# A helical minibinder against a Lactococcus garvieae Spx/MgsR protein

## The starting interface

The starting design was a 76-residue minibinder that laid two helices against an Spx/MgsR family RNA polymerase-binding regulatory protein from Lactococcus garvieae.

Target: MIKIYTTSSASSRKAIDWLVSHNLNFKEINWKSHSMTMEEFFKILSLTEKGISEIISKKCLAYHTFSTSLNNLTLEEVFMCVQAQKALLRVPLIFDEHHLQVGFNSDDIRQFIPREVRKVKRNY

Starting design: SPLEEARKLLSQLKKAAEKRAKKGGGKGEEEAKKLKKKAKRLFFLFIMAKDEDSKKAAIDKLKEAVKAVKEADDDQ

In silico complex, binder last:
Amino acid sequence: MIKIYTTSSASSRKAIDWLVSHNLNFKEINWKSHSMTMEEFFKILSLTEKGISEIISKKCLAYHTFSTSLNNLTLEEVFMCVQAQKALLRVPLIFDEHHLQVGFNSDDIRQFIPREVRKVKRNY
Amino acid sequence: SPLEEARKLLSQLKKAAEKRAKKGGGKGEEEAKKLKKKAKRLFFLFIMAKDEDSKKAAIDKLKEAVKAVKEADDDQ
């Protein structure tokens, strides 16, 4: 099942509209009003290719100071910082059991379309 | 190192929060949640401190929080 962490941003809205337009089932979670569990945080990290740097916002004012400490922190400590300053997390954050999309990219988000649906298009 | 000191103080605050939660009831759970939130915020402020004086001040705030929970325990 697809989960998506969102804010009121334009990119979050685009991601939601894309999922709806493709008739995909998903659970939307408002990042400002909800906490992420440590278990879910580690699951998301397991789906990254480069680790924590993929999900930390480089545009957040806190990023520049936070990044100097990042390599010295445990993953639990990074999780605590992200919970304390939610602007550190890149949103929309979209994932299921096997796939991760950080931010909105109209090509990369297609990874959430079931393989069977993609193969039907090829059978023409 | 200052980071190891902050970790030690954070650990003490987490243990104090668990103690509150174990005493039970909605009030104990609420106190534990507030203490956990405070601990996370104080640790984040330590991480974000840019110079030695600011890091020392953040450590002092962590120490104050630990002292307060220990004094509350001693008043039992």
């Amino acid at each position: 099942m697809i989960k998506i962490y969102t804010t009121s941003s334009a990119s979050s809205r685009k991601a939601i509209d894309w999922l709806v337009s493709h008739n995909l089932n998903f659970k939307e979670i408002n990042w400002k009003s909800h906490s992420m569990t440590m278990e879910e945080f580690f699951k998301i990290l397991s789906l990254t290719e480069k680790g924590i740097s993929e999900i930390i916002s480089k545009k957040c004012l806190a990023y520049h100071t936070f990044s100097t400490s990042l390599n010295n922190l445990t993953l639990e400590e990074v999780f605590m910082c992200v919970q304390a300053q939610k602007a550190l997390l890149r949103v929309p954050l979209i994932f299921d059991e096997h796939h991760l999309q950080v931010g909105f990219n109209s090509d990369d988000i297609r990874q959430f379309i079931p393989r069977e649906v993609r193969k039907v298009k090829r059978n023409y | 190192s200052p980071l190891e000191e902050a970790r030690k103080l954070l650990s003490q605050l987490k243990k104090a929060a668990e103690k509150r939660a174990k005493k039970g009831g909605g009030k104990g759970e609420e106190e534990a949640k507030k203490l956990k939130k405070k601990a996370k915020r104080l640790f984040f402020l330590f991480i974000m401190a840019k110079d030695e004086d600011s890091k020392k001040a953040a450590i002092d705030k962590l120490k104050e929080a630990v002292k307060a929970v220990k004094e509350a325990d001693d008043d039992q």

On binder helix 1, R7 formed a salt bridge with target E77 and a hydrogen bond to the backbone of target N72, L10 rested on target M80, and K14 paired with target E76. On helix 2, K40 met target M80, F43 met E77, F44 covered C81, A84 and Q85, I47 touched L73 and C81, and M48 lay across A62, T65 and F66. Binder K50, in the following loop, leaned on target T65.

All structures and effects described here came from computation, not experiment. Substitutions always refer to the binder, and each trial was compared with the parent sequence, the best design up to that point.

## Helix 2 and its neighbors

In trial 1, R7Q+R41M+F44M reduced predicted binding. The variant had no reliable placement on the target. Glutamine removed the charge that paired with target E77, and methionine replaced the ring over target C81, A84 and Q85. Either loss could have mattered, while R41 had only grazed target A84.

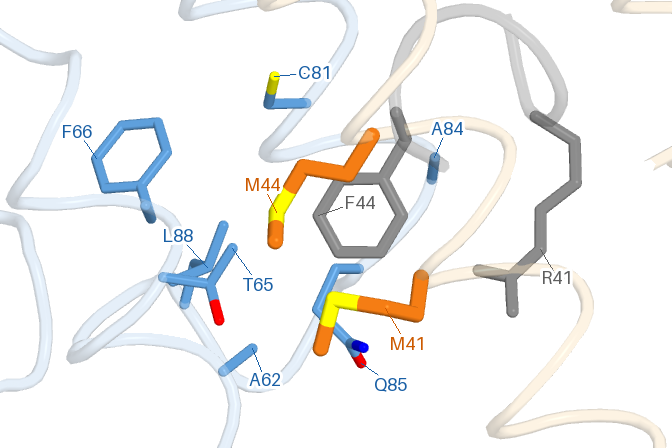
F44M and R41M near target C81, A84 and Q85, with old side chains in gray, new ones in orange and target residues in blue. Throughout, dashed lines are the polar contacts of just the one model drawn; the text goes by what most predictions agree on, which may be fewer bonds.

According to the prediction, the L10P+I47L+K50A variant of trial 2 bound worse than the parent sequence. Its position was uncertain. Proline may have distorted helix 1 beside target M80, but the contacts with target L73, C81 and T65 were also disturbed, so no single cause emerged.

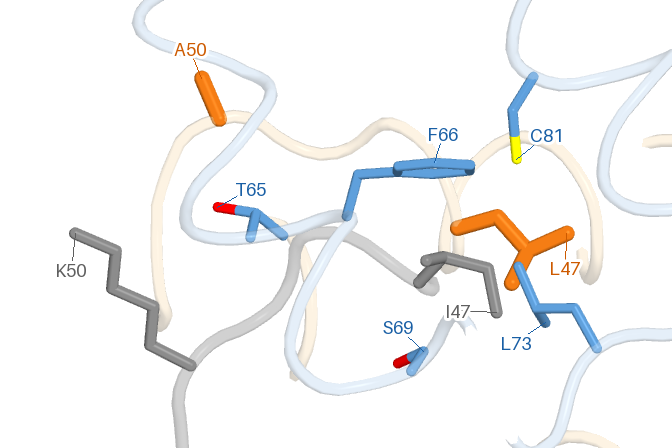
I47L and K50A with target T65, L73 and C81.

M48I+K50L, applied in trial 3, yielded a binder predicted to be about equivalent to the parent sequence. I48 kept target T65 but lost A62 and F66, and L50 took over the lysine's contact with T65. Binder F43 gained target C81 and binder I47 gained target F66, perhaps balancing the losses.

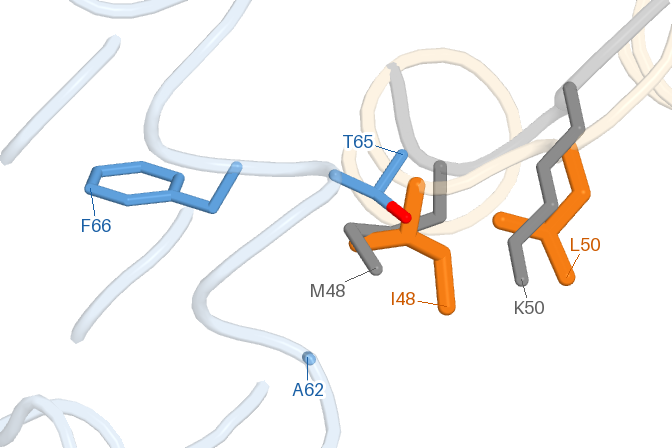
M48I and K50L with target A62, T65 and F66.

Per the model, I47Y in trial 4 probably left recognition of the target intact. The tyrosine gave up target C81, lay against F66, S69 and L73, and hydrogen-bonded to the backbone of F66 and L70. Binder F43 picked up target C81. These new interactions brought no clear advantage, and the starting design remained the parent sequence.

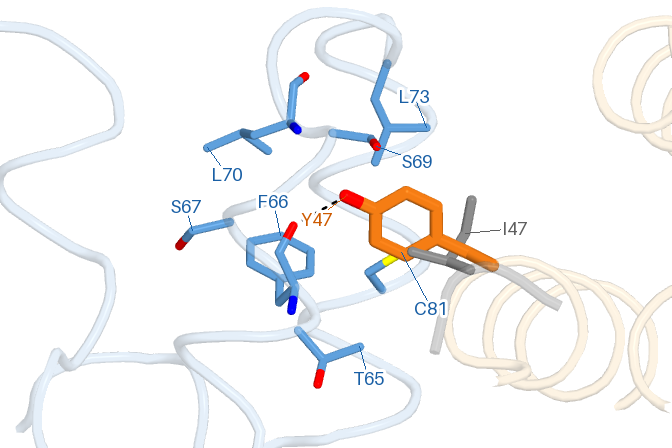
I47Y with target F66, S69, L70 and L73.

## The aromatic pair and the polar edges

Our calculations indicated that R7Q+K40W+F44Q, in trial 5, disfavored complex formation. No dependable arrangement was found. The R7 salt bridge was removed, a bulky ring was introduced beside target M80, and a polar amide replaced F44 on a largely nonpolar patch. Their effects could not be separated.

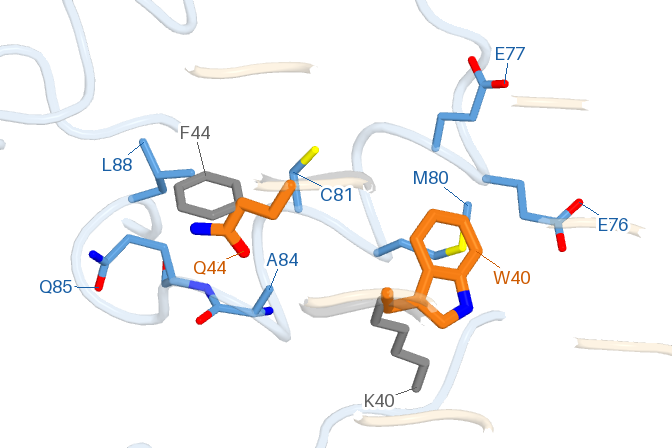
F44Q and K40W, laid onto the earlier pose, with target M80, C81, A84 and Q85.

L3Y+L10V+F44H, in trial 6, was likely detrimental to binding relative to the parent sequence. The model could not place it with confidence. L3 had only brushed target N72 and L73, valine offered less reach toward target M80, and histidine was a smaller, more polar cover for target C81 and A84.

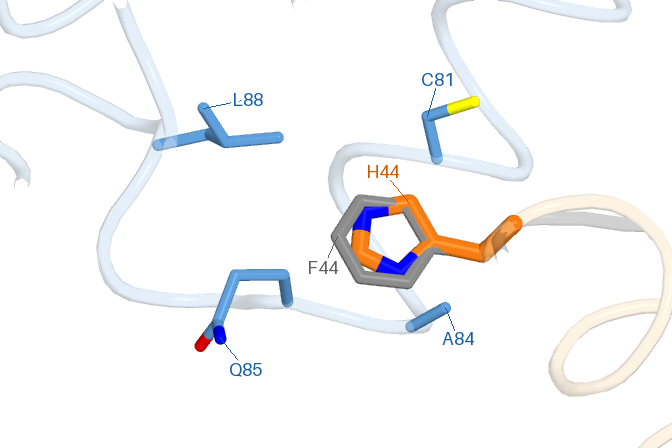
F44H, laid onto the earlier pose, with target C81, A84 and Q85.

In trial 7, L3E+F43A+F44N lowered predicted binding. The complex was poorly defined. Both phenylalanines were gone, which plausibly stripped much of the nonpolar surface facing target E77 through Q85, though the added negative charge at position 3 may have contributed.

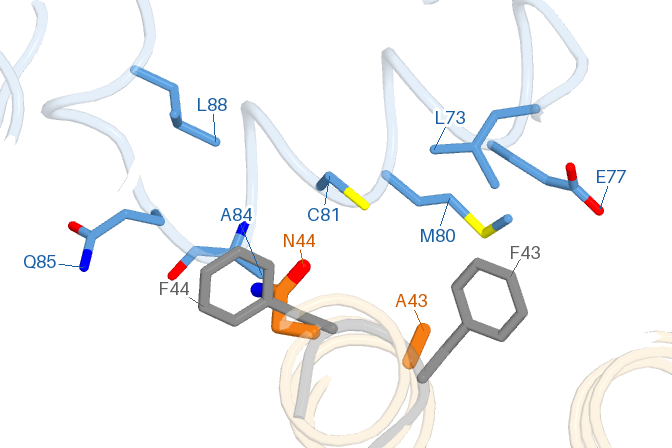
F44N and F43A, laid onto the earlier pose, with target E77, C81 and A84.

The R7Y variant of trial 8 was predicted to bind worse than the parent sequence. This substitution alone left the binding mode uncertain. Tyrosine lacks arginine's positive charge and flexible reach, suggesting that the links to target E77 and the N72 backbone helped hold helix 1 in place.

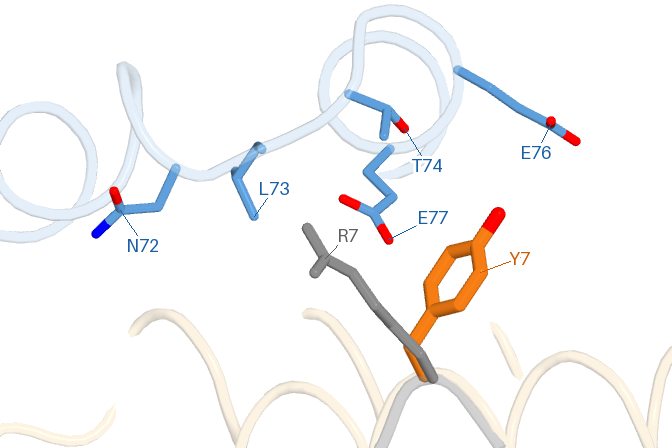
R7Y, laid onto the earlier pose, with target N72 and E77.

F43N+K50E, in trial 9, yielded a looser binder in the prediction. Again the placement was unreliable. Asparagine removed the ring that lay against target E77, and glutamate reversed the charge beside target T65. Either could have been responsible.

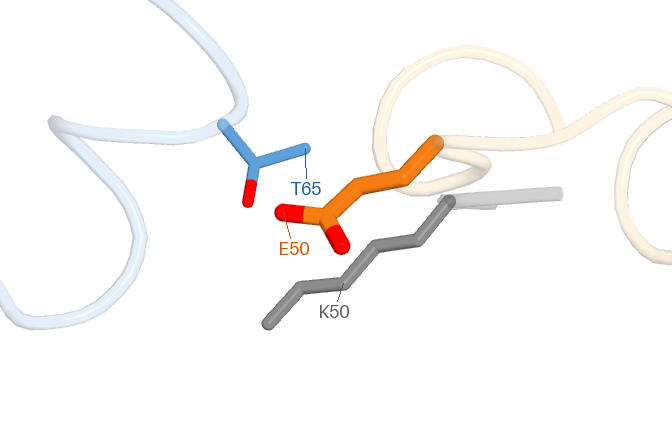
K50E, laid onto the earlier pose, with target T65.

## Positions 47 and 48 and the patch around target F66

Per the model, M48I in trial 10 probably enhanced recognition of the target. Like methionine, isoleucine contacted target A62 and F66, but it now met T65 through a backbone hydrogen bond. Binder F44 also reached target L88. The shorter, branched side chain may have seated helix 2 more snugly. Since trial 3 had been neutral, K50L apparently offset the benefit there. M48I was carried into the parent sequence.

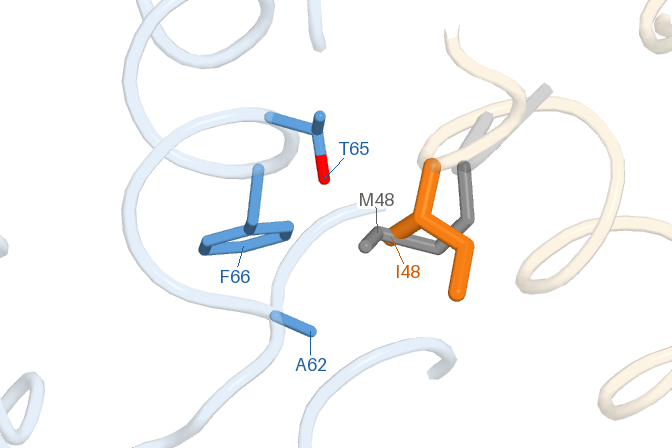
M48I with target A62, T65 and F66.

Our calculations indicated that F43M+I48V, in trial 11, strongly disfavored complex formation. No trustworthy pose remained. Valine has one carbon fewer to offer target A62 and F66, and methionine replaced a rigid ring with a flexible chain at target E77. Neither was tested alone.

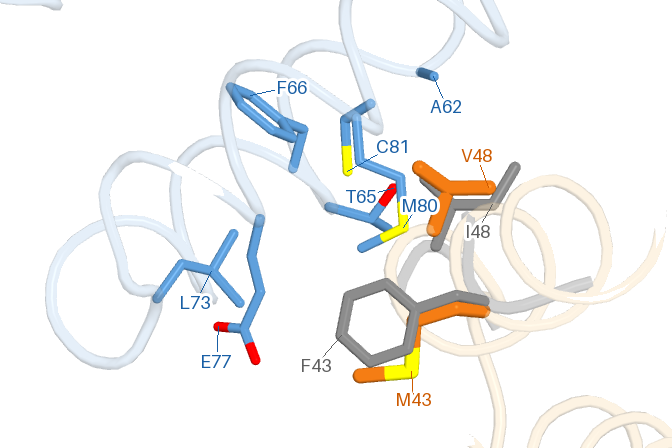
I48V and F43M with target A62, F66 and E77.

K14R+I47V, in trial 12, was likely beneficial for binding. In the parent sequence, I47 had packed only against target L73, whereas the smaller valine contacted F66, L73 and C81 and made a backbone hydrogen bond to S69. Binder L3 settled against target N72. R14 lost the lysine's salt bridge to target E76 and only skimmed M80. The contacts pointed toward valine, without isolating it, and both substitutions were kept.

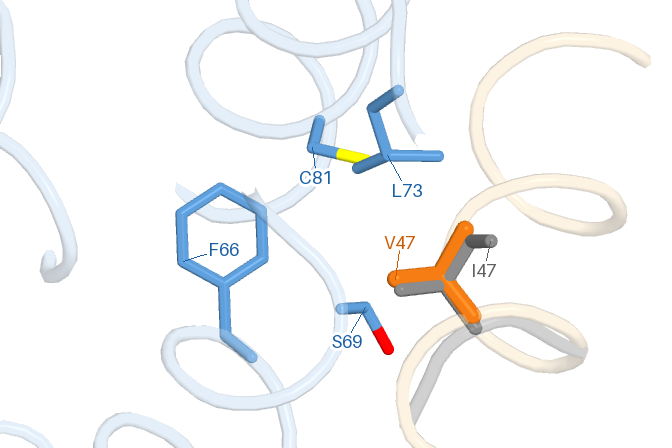
I47V with target F66, S69, L73 and C81.

In trial 13, L10G+V47F sharply reduced predicted binding. The binder had no well-supported position. Glycine removed the side chain on target M80 and tends to destabilize helices. Phenylalanine may have disturbed the fit among target F66, L73 and C81, although tyrosine had been tolerated here in the starting design, so size alone was not a sufficient explanation.

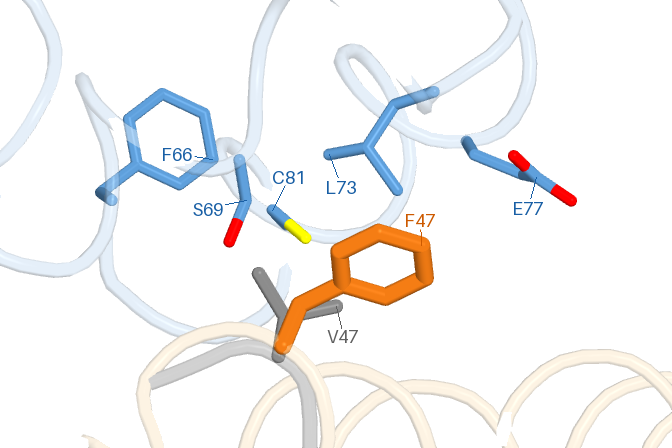
V47F, laid onto the earlier pose, with target F66, L73 and C81.

According to the prediction, the R7Y+V47M variant of trial 14 bound far worse than the parent sequence. Its placement was also unresolved. R7Y, which removed the salt bridge to target E77, had already been unfavorable alone, so little could be concluded about methionine in valine's place.

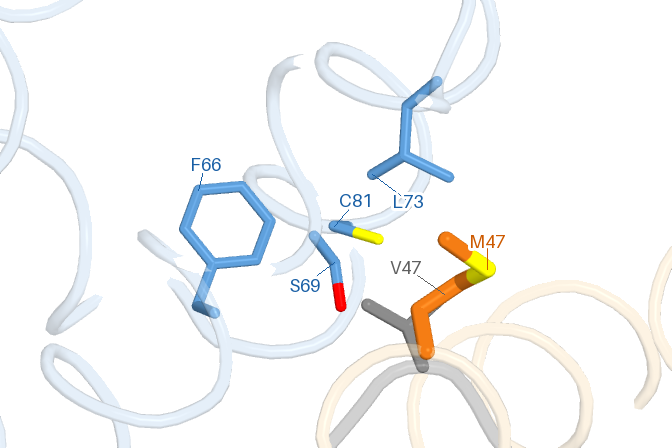
V47M, laid onto the earlier pose, with target F66, S69 and L73.

## Positions 40 and 41 and target M80 to Q85

R41I, applied in trial 15, yielded a much looser binder in the model. No credible complex was obtained, even though R41 had made only glancing contact with target A84 and Q85. The contacts did not explain so large an effect.

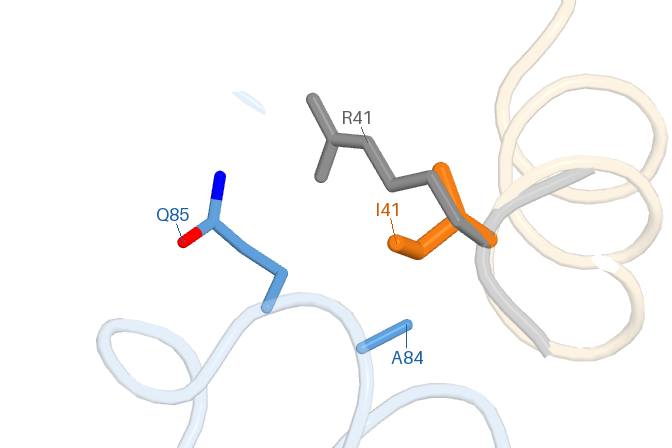
R41I, laid onto the earlier pose, with target A84 and Q85.

Per the model, L10M+K40Y+R41V in trial 16 probably enhanced recognition of the target greatly. Y40 kept the lysine's contact with target M80 and added Q83, V41 packed against target A84, and M10 largely withdrew from M80. A broad ring beside a compact nonpolar residue may have covered this end of the site better than the long, charged side chains. The credit could not be divided, and the contrast with the chemically similar R41I remained unexplained. All three substitutions entered the parent sequence.

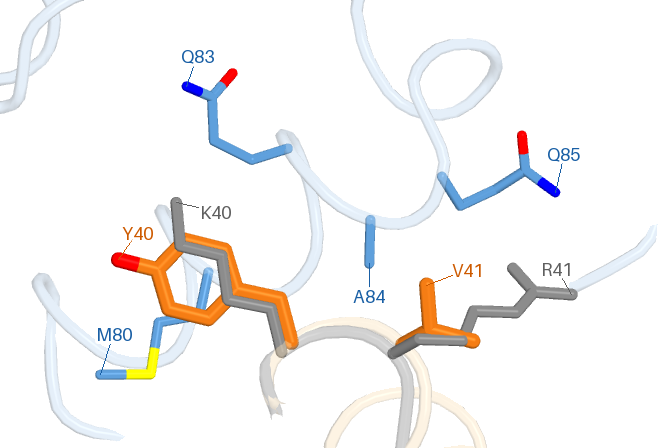
K40Y and R41V with target M80, Q83 and A84.

Our calculations indicated that K34S+L35H+V41Q, in trial 17, disfavored complex formation. Q41 scarcely reached target A84, where valine had packed. Positions 34 and 35 had no persistent target contact before or after. The loss at A84 was the visible explanation, although an effect on the binder's own fold was possible.

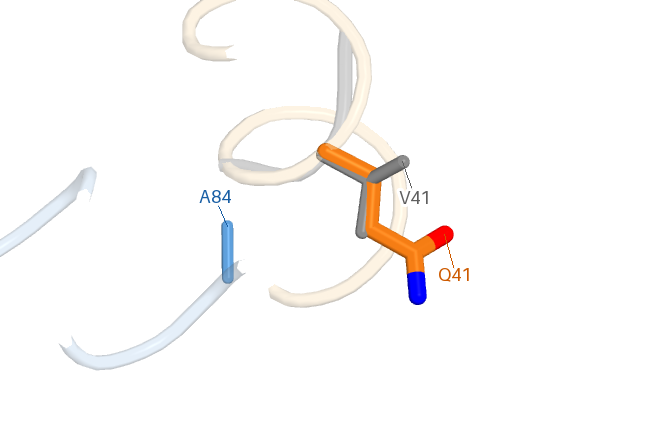
V41Q with target A84.

## The resulting complex

The best design came from trial 16 and carried L10M+K14R+K40Y+R41V+I47V+M48I. It was predicted to bind far better than the starting design, with a confidently modelled interface. In this complex R14 formed a salt bridge with target E76, and F43 lay against target L73, E77 and C81.

Final design: SPLEEARKLMSQLRKAAEKRAKKGGGKGEEEAKKLKKKAYVLFFLFVIAKDEDSKKAAIDKLKEAVKAVKEADDDQ

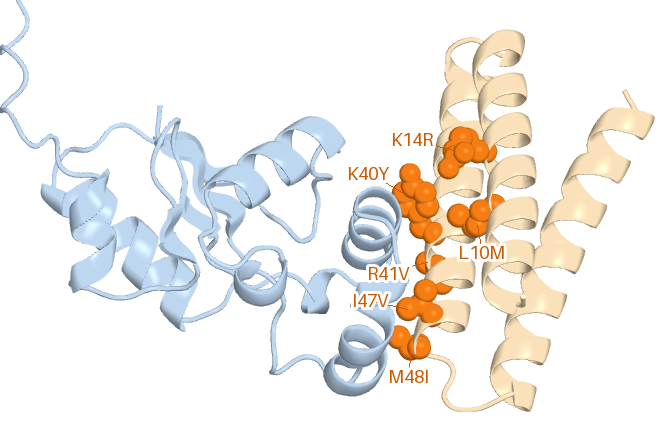
The whole final complex, with the target in pale blue, the binder in pale orange and side chains that differ from the start as orange spheres.

## What the target wants from a binder

The predictions favored a mostly nonpolar face on binder helix 2. At one end, branched aliphatic residues suited the site: V47 among target F66, L73 and C81, and I48 on target A62, T65 and F66. In the middle, F43 and F44 covered the stretch from target L73 to L88. Every variant that replaced either ring fared worse, though always alongside other substitutions. At the other end, the favored combination put aromatic Y40 on target M80 and Q83 and small, nonpolar V41 on target A84.

On helix 1, the predictions favored positive charge facing the target's glutamates, most clearly R7 at E77 and the N72 backbone, with R14 at E76.

The models argued against losing R7, putting isoleucine at 41 in the background tested, and probably leucine at 50. With less certainty, they also argued against polar or small replacements for the phenylalanines, glutamine at 41, valine at 48, and proline or glycine at 10.